Antibody Fv variants against a Treponema helix-turn-helix domain protein

An arginine in a loop between two helices is the most distinctive residue of this site on a helix-turn-helix domain protein from Treponema.

Target sequence: MAEVKENLFAGRVKKLMKENRFSQKELCEICGITEASFSRYMTQGSLPRTNVLANLANALHTTSDYLMGLETHYSYDQLEILLASSKDNLSLNQKKKLVDILMDEYKTAQSQ

Starting Fv: VH: QVQLKESGPGILQPSQTLSLTCSFSGFSLATSGSRVSWIRQPSGKGLEWLAHIFVDNRKSYNPSLKSRLKISKDTSNNQVFLKITSVDTADTATYYCVQMGLDYWGQGTSVTVSS VL: DIVLTQSPGSLAVSLGQRATISCRASESVTPLLIKYLHWYQQKPGQPPKLLIYRASNRDSGIPDRFSGSGSRTDFTLTINPVEADDVATYYCQQELNNLSTFGAGTKLEIK

Co-folded model of the target and the binder:
Amino acid sequence: MAEVKENLFAGRVKKLMKENRFSQKELCEICGITEASFSRYMTQGSLPRTNVLANLANALHTTSDYLMGLETHYSYDQLEILLASSKDNLSLNQKKKLVDILMDEYKTAQSQ
Amino acid sequence: QVQLKESGPGILQPSQTLSLTCSFSGFSLATSGSRVSWIRQPSGKGLEWLAHIFVDNRKSYNPSLKSRLKISKDTSNNQVFLKITSVDTADTATYYCVQMGLDYWGQGTSVTVSS
Amino acid sequence: DIVLTQSPGSLAVSLGQRATISCRASESVTPLLIKYLHWYQQKPGQPPKLLIYRASNRDSGIPDRFSGSGSRTDFTLTINPVEADDVATYYCQQELNNLSTFGAGTKLEIK
């Protein structure tokens, strides 16, 4: 059940290619990659390197985070798991920055 | 069925701020990954692009109007907004919200700046 | 910033004849291979409708009597043969670098 699906990247790229009317060949030319490499990203679950991903996002009028499925809304449970699993790898300064970000958002919401 | 519907004040006076809203149905700003645009057309004249807003809240503005334009969105209510400050009669036009990739246009909302 | 100059501003063409509309860009809209120039049709009282994307590709449902060509700075929309349903204003549009401009439009009439 949890396995989802597959390749969220491939689904998002496919939808935006159709929306923007790009062929695979055109996108590969824009991104400087071969059609074989593109086909591997679409079928085998590996993500492209950062520069290729940025070029895809720019051509498709979207963002790298959207293509990777890293949109900004996490459920509380997902965030709790990420923080719990990561906390020992964060410096105190990094922890403080995260707390400051959340506190600024809270203060902004309270003044509404 | 994707629909875009613009709403606005109809008439305003010079120096006021024009505020426009685009409401989407059949299309989700939260999940689409797509950019949204505003385009205007004075009566009997050509089309003029105003702004794009992207999924990550980046914005592109028509450079000749950039100082007076502000595009924003409310993803949870599936809306995109445009404000134009310090309007004058040259801002009289029909205003369209547009998803240009899919070629989805609203019907347009007419705005008149009376002198 | 990129100015698109359409010509003519209007034209009248007999049914069954060829109409040719030109769009010239002040800078290239073909930075590598992709041509960021599109054509729209607008009938009175309606929003514009995409006809041709990236210079030469017809959008879904557009009849093959509409065709586009060109690259870099010089582009052409051809309607052949012209039919009564083609009475409209035609705009070229470019979208290079997440900015957009439109040509001033060409009004097509049947004579």

All structures and binding outcomes described here come from prediction, and none has been measured. Fv residues carry the prefix H: (heavy) or L: (light), and target residues carry none. Numbering is sequential along each chain and follows no antibody scheme.

In the starting design, the first lead, that arginine (Arg21) lies against L:Leu50 and L:Tyr53 and forms a salt bridge with L:Asp59, while L:Arg54 pairs with Glu26. The heavy chain reaches Glu19, Thr62, Thr63 and Tyr66, and both chains hydrogen-bond to His61.

Variant 1. H:G33R, in CDR-H1, is expected to reduce affinity greatly. The glycine hydrogen-bonds to Thr62 through its backbone, whereas with arginine the complex cannot be modelled reliably. A long, charged side chain may not fit where the loop runs so close to the target.

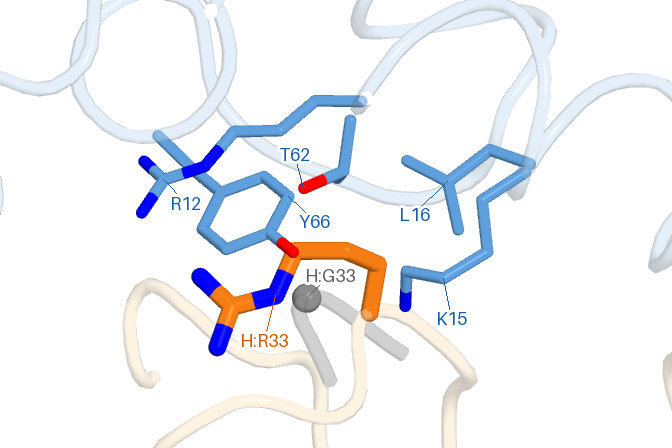
H:G33R is overlaid on the earlier pose near Lys15, Thr62 and Tyr66, with the old residue gray, the new side chain orange and target residues blue. Only one of the repeated predictions is pictured each time, with dashes for its possible hydrogen bonds; the description keeps to bonds found in a majority of the models.

Variant 2. Together, H:S32W, H:R35T and L:E95T are expected to reduce affinity sharply. In the current lead's CDR-H1, the H:Ser32 backbone bonds to Tyr66 and H:Arg35 bonds to His61, which L:Glu95 of CDR-L3 only grazes. No dependable pose emerges, so added bulk and lost His61 contact are only possible explanations.

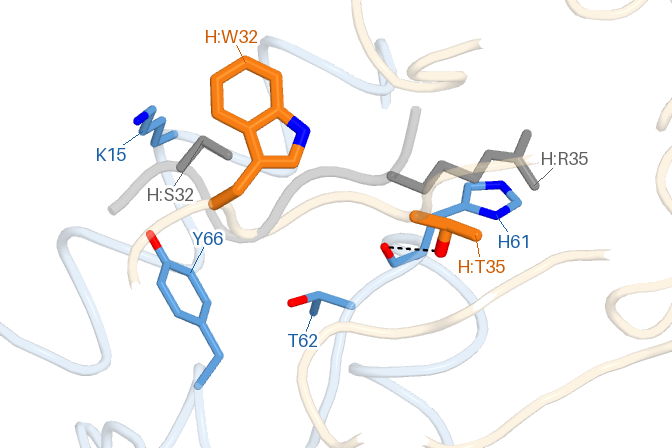
H:R35T and H:S32W are shown with Lys15, His61, Thr62 and Tyr66.

Variant 3. H:S32E, H:G101H and L:D59E are expected to leave affinity about unchanged. The pose shifts, and the backbone bond of H:32 moves from Tyr66 to Lys15. In CDR-H3, H:101 trades its backbone bond to Arg21 for packing against Glu19, while L:Glu59 preserves the Arg21 salt bridge. New CDR-H2 contacts may offset bonds lost from CDR-H1. The starting design remains the current lead.

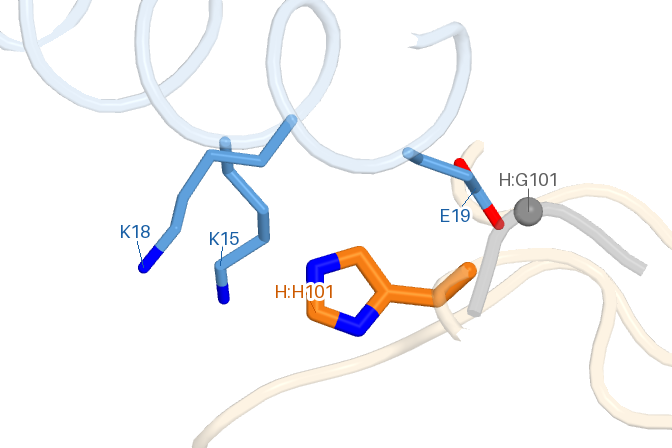
H:G101H is shown with Lys15, Lys18 and Glu19, with the old Fv overlaid on the new pose.

Variant 4. The single CDR-H2 substitution H:D56E is expected to enhance affinity. Aspartate simply rests against Thr63, but glutamate also hydrogen-bonds to Thr62 and meets Tyr66, probably because it is one methylene longer. H:Ser34 gains a backbone bond to Glu19 and H:Arg58 bonds to the His61 backbone, although H:Thr31, H:Gly33 and H:Arg35 lose hydrogen bonds. H:D56E is carried forward.

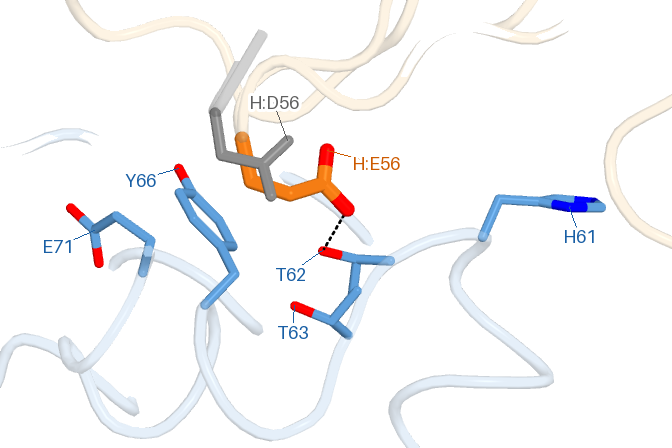
H:D56E is shown in the new pose with Thr62, Thr63 and Tyr66.

Variant 5. Adding H:V36S, H:V55I and L:N57K is expected to enhance affinity. In CDR-L2, lysine turns a marginal contact with Glu26 into a salt bridge. H:Ile55 lies against Tyr66 as valine did, H:36 has no stable target contact in either form, and H:Arg35 gains a bond to Asn20. Charge pairing is a plausible cause, though it is not isolated. All three substitutions are kept.

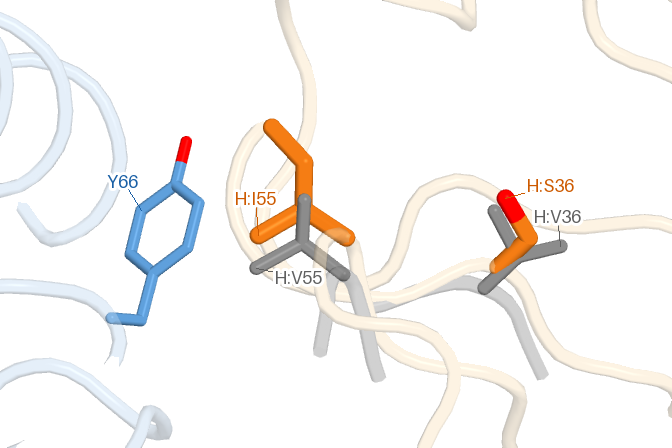
H:V55I and H:V36S are shown with Tyr66.

Variant 6. The combination of H:S32D, L:Y36F and L:E95D is expected to enhance affinity. The shorter L:Asp95 adds a hydrogen bond to His61, whose imidazole suits a carboxylate partner. In CDR-L1, L:Phe36 stays against His61 but gives up tyrosine's bonds to Asn58. H:32 still only brushes Lys15, and the bonds from H:Arg35 to Asn20 and H:Glu56 to Thr62 disappear. The individual contributions cannot be separated, and this variant becomes the current lead.

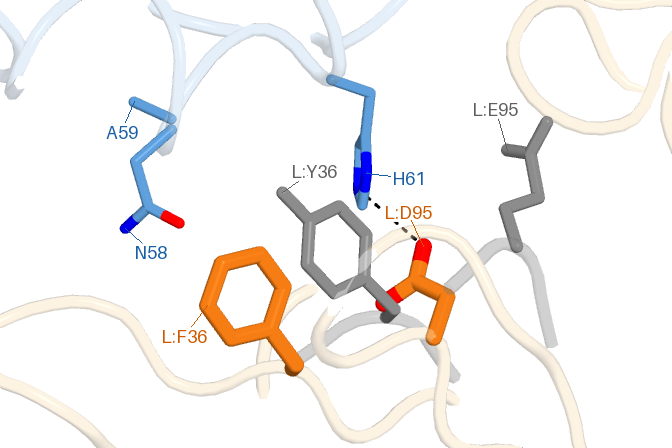
L:Y36F and L:E95D are shown with Asn58, Ala59 and His61.

Variant 7. H:R58L, L:L32T and L:Y53D are expected to reduce affinity substantially. H:Arg58 bonds to the His61 backbone and lies along Thr62 and Thr63, whereas leucine scarcely reaches Thr63. Framework residue L:Asp53 gains a salt bridge to Arg21, but L:Arg54 loses its bond to the Asn20 backbone and L:32 its faint contact with Asn55. The new charge pair apparently cannot compensate, and the variant is dropped.

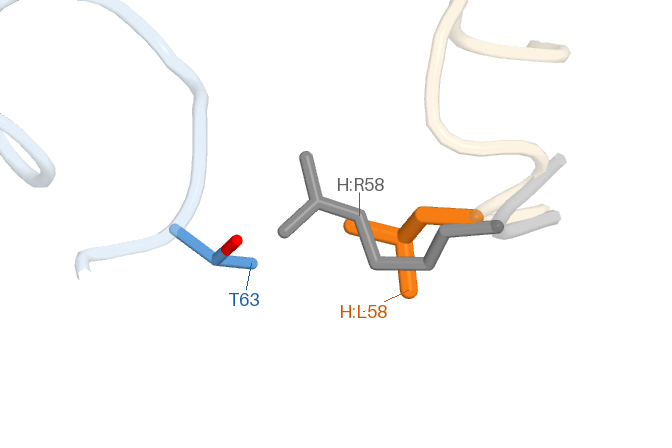
H:R58L is shown in the new pose with Thr63.

Variant 8. With H:D32S, H:G33Q and H:R35H, the altered CDR-H1 is expected to reduce affinity greatly. H:Gln33 fits against Lys15, Leu16 and Tyr66, and both its backbone and H:Ser32 bond to Glu19. However, the H:Ser34 side chain loses its own Glu19 bond, and H:His35 lacks arginine's contact with His61. The lost contacts may matter more than the added ones. The current lead stands.

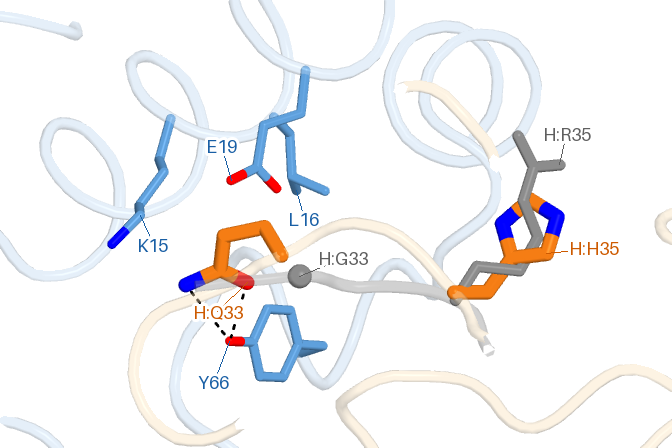
H:G33Q and H:R35H are shown in the new pose with Lys15, Leu16, Glu19 and Tyr66.

Variant 9. Introducing H:D32V, H:G101W and L:D59F is expected to reduce affinity strongly. H:Val32 remains peripheral, and H:Trp101 keeps the backbone bond to Arg21 while adding contact with Asn20. L:Phe59 touches Arg21 but cannot balance its charge, making the lost salt bridge a likely contributor. None of the three is retained.

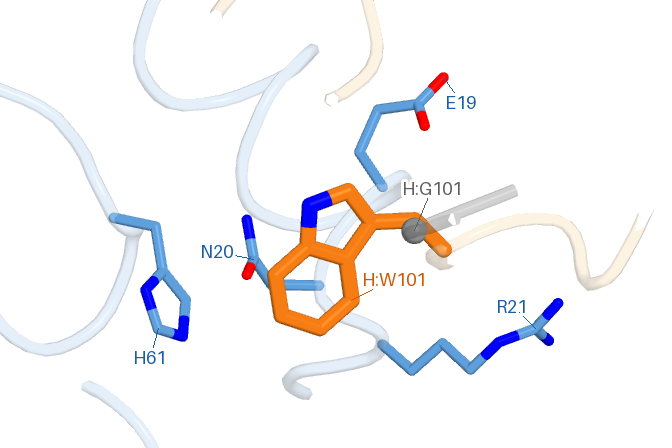
H:G101W is shown with Glu19, Asn20, Arg21 and His61.

Variant 10. H:F54Y, H:L102G and L:R54K are jointly expected to reduce affinity by a wide margin. H:Tyr54 meets His61 more fully, but glycine removes the leucine that lay against Glu19. L:Lys54 keeps the bonds to the Asn20 and Arg21 backbone yet loses the Glu26 salt bridge, perhaps because one amine cannot span as many partners as a guanidinium group. Arg21 also switches from L:Asp59 to H:Asp103. The variant is set aside.

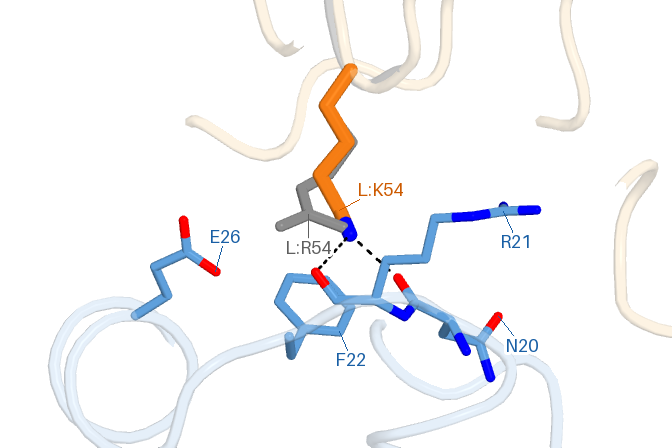
L:R54K is shown with Asn20, Arg21, Phe22 and Glu26.

Variant 11. The set L:R54Y, L:K57N and L:N98S is expected to reduce affinity severely. It removes both basic partners of Glu26 and the asparagine that bonds to His61. No reliable complex is obtained, consistent with the loss of polar anchors, and the current lead is kept.

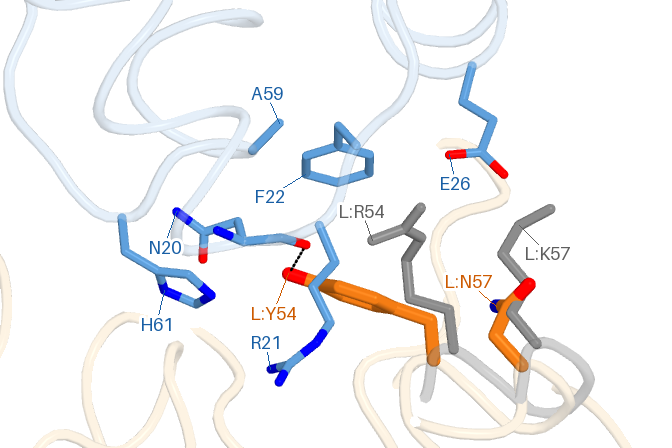
L:R54Y and L:K57N are shown with Asn20, Arg21, Phe22 and Glu26.

Variant 12. L:P31L is expected to have little effect on affinity. Neither proline nor leucine at this CDR-L1 position contacts the target consistently, which may explain the tolerance. Proline is retained.

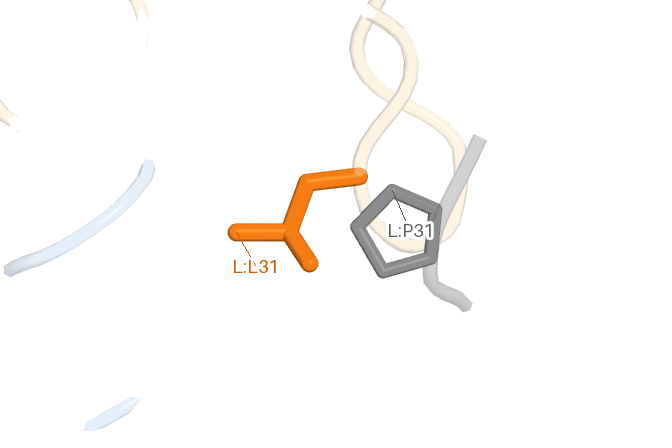
L:P31L is shown with no target residue close enough to draw.

Variant 13. Combining H:S34K, H:F54S and L:F36Y is expected to reduce affinity greatly. H:Ser34 bonds to Glu19 through both backbone and side chain, while lysine merely rests against it despite their opposite charges. H:Ser54 loses a slight contact with His61, as H:Arg58 and L:Asn98 lose their bonds to that residue. A restored bond from L:Tyr36 to the Asn58 backbone seems insufficient, and the substitutions are discarded.

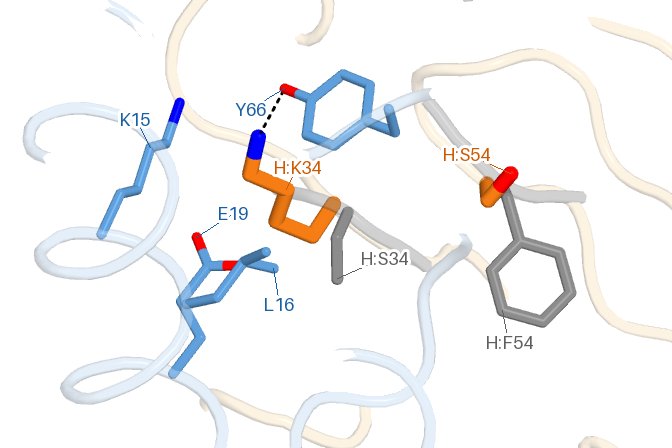
H:S34K and H:F54S are shown in the new pose with Lys15, Leu16, Glu19 and Tyr66.

Variant 14. With H:A30S, affinity is expected to stay about the same. This CDR-H1 position makes no lasting target contact with or without the hydroxyl, and alanine is kept.

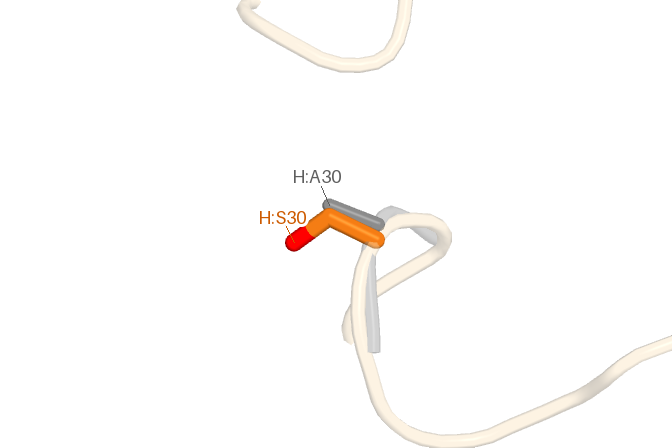
H:A30S is shown in the new pose with no target residue within drawing range.

Variant 15. H:S34T, H:L102M and L:F36Y are expected to reduce affinity. Threonine keeps a side-chain bond to Glu19 and adds contact with Lys15 and Leu16, but the backbone bond is lost, possibly because the extra methyl displaces the loop. H:Met102 meets Glu19 as leucine did, and L:Tyr36 again bonds to the Asn58 backbone. The current lead is unchanged.

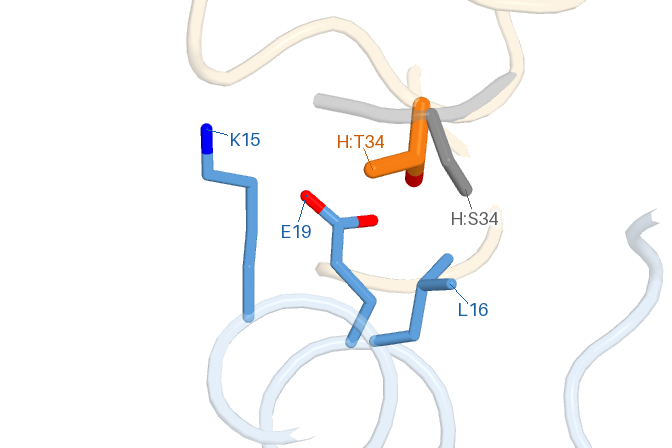
H:S34T is shown in the new pose with Lys15, Leu16 and Glu19.

Variant 16. For L:L33Y, no appreciable change in affinity is expected. This CDR-L1 leucine lies against Ile30, whereas tyrosine finds no steady partner, suggesting that the contact is dispensable. The substitution is not adopted.

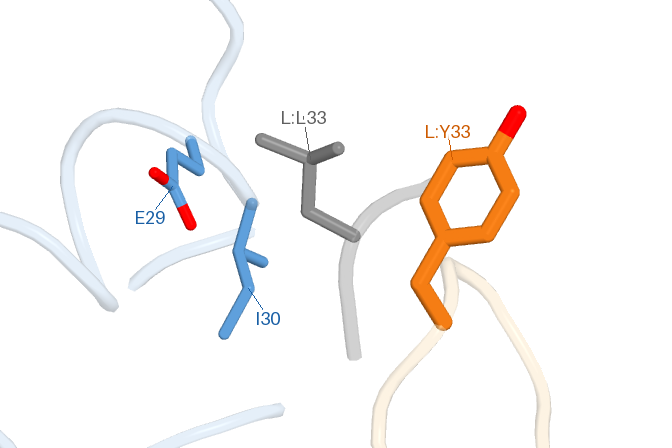
L:L33Y is shown with Glu29 and Ile30.

Variant 17. H:D32S, H:I55V and L:F36Y, which restore three starting residues, are expected to reduce affinity sharply. H:Ser32 bonds to Glu19 while the H:Ser34 side chain lets go, as in variant 8, so the serines may compete. H:Val55 still meets Tyr66, and L:Tyr36 regains the Asn58 backbone bond. These modest changes do not fully explain so large an effect. The reversions are rejected.

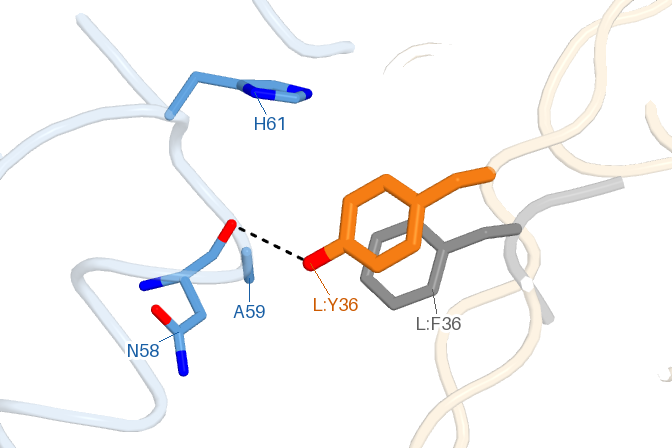
L:F36Y is shown with Asn58, Ala59 and His61.

Variant 6 is the best design overall, carrying H:S32D, H:V36S, H:V55I, H:D56E, L:Y36F, L:N57K and L:E95D. Together these are expected to enhance affinity greatly over the start, and the interface is predicted with moderate confidence.

Final Fv: VH: QVQLKESGPGILQPSQTLSLTCSFSGFSLATDGSRSSWIRQPSGKGLEWLAHIFIENRKSYNPSLKSRLKISKDTSNNQVFLKITSVDTADTATYYCVQMGLDYWGQGTSVTVSS VL: DIVLTQSPGSLAVSLGQRATISCRASESVTPLLIKFLHWYQQKPGQPPKLLIYRASKRDSGIPDRFSGSGSRTDFTLTINPVEADDVATYYCQQDLNNLSTFGAGTKLEIK

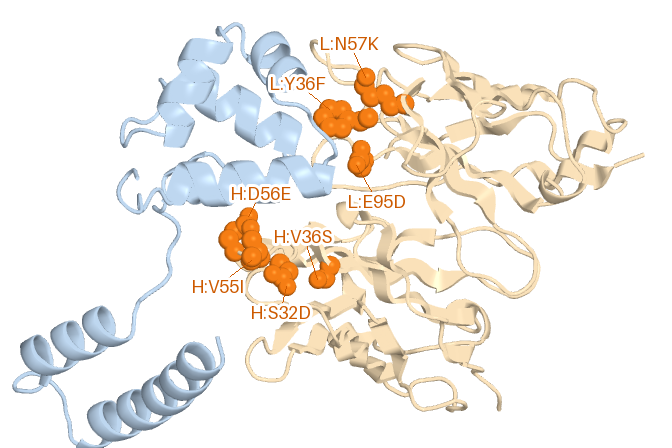
The final complex is shown with the target pale blue, the Fv pale orange and side chains that differ from the start as orange spheres.

The predictions favor complementary charges around Arg21 and Glu26. Arg21 takes an acidic residue at L:59, packing from L:Leu50 and L:Tyr53, and a backbone bond from H:Gly101. Glu26 takes lysine at L:57 and arginine at L:54, which also holds the target backbone. Around His61, the favored set is H:Arg35, H:Arg58, L:Phe36, L:Asp95 and L:Asn98. Glu19 is best served by a small hydrogen-bonding serine at H:34 and leucine at H:102, with aspartate nearby at H:32. Tyr66 is met by isoleucine at H:55 and glutamate at H:56. Only H:D56E is shown to help on its own, so the other preferences are inferred from combined substitutions.

The predictions disfavor arginine in place of H:Gly33, as well as combinations that remove the charged anchors, enlarge H:Ser34 or restore L:Tyr36. H:30, L:31 and L:33 tolerate the substitutions tried. Overall, the models favor preserving the bonds to Glu19, Arg21, Glu26 and His61 over adding bulk for extra contact.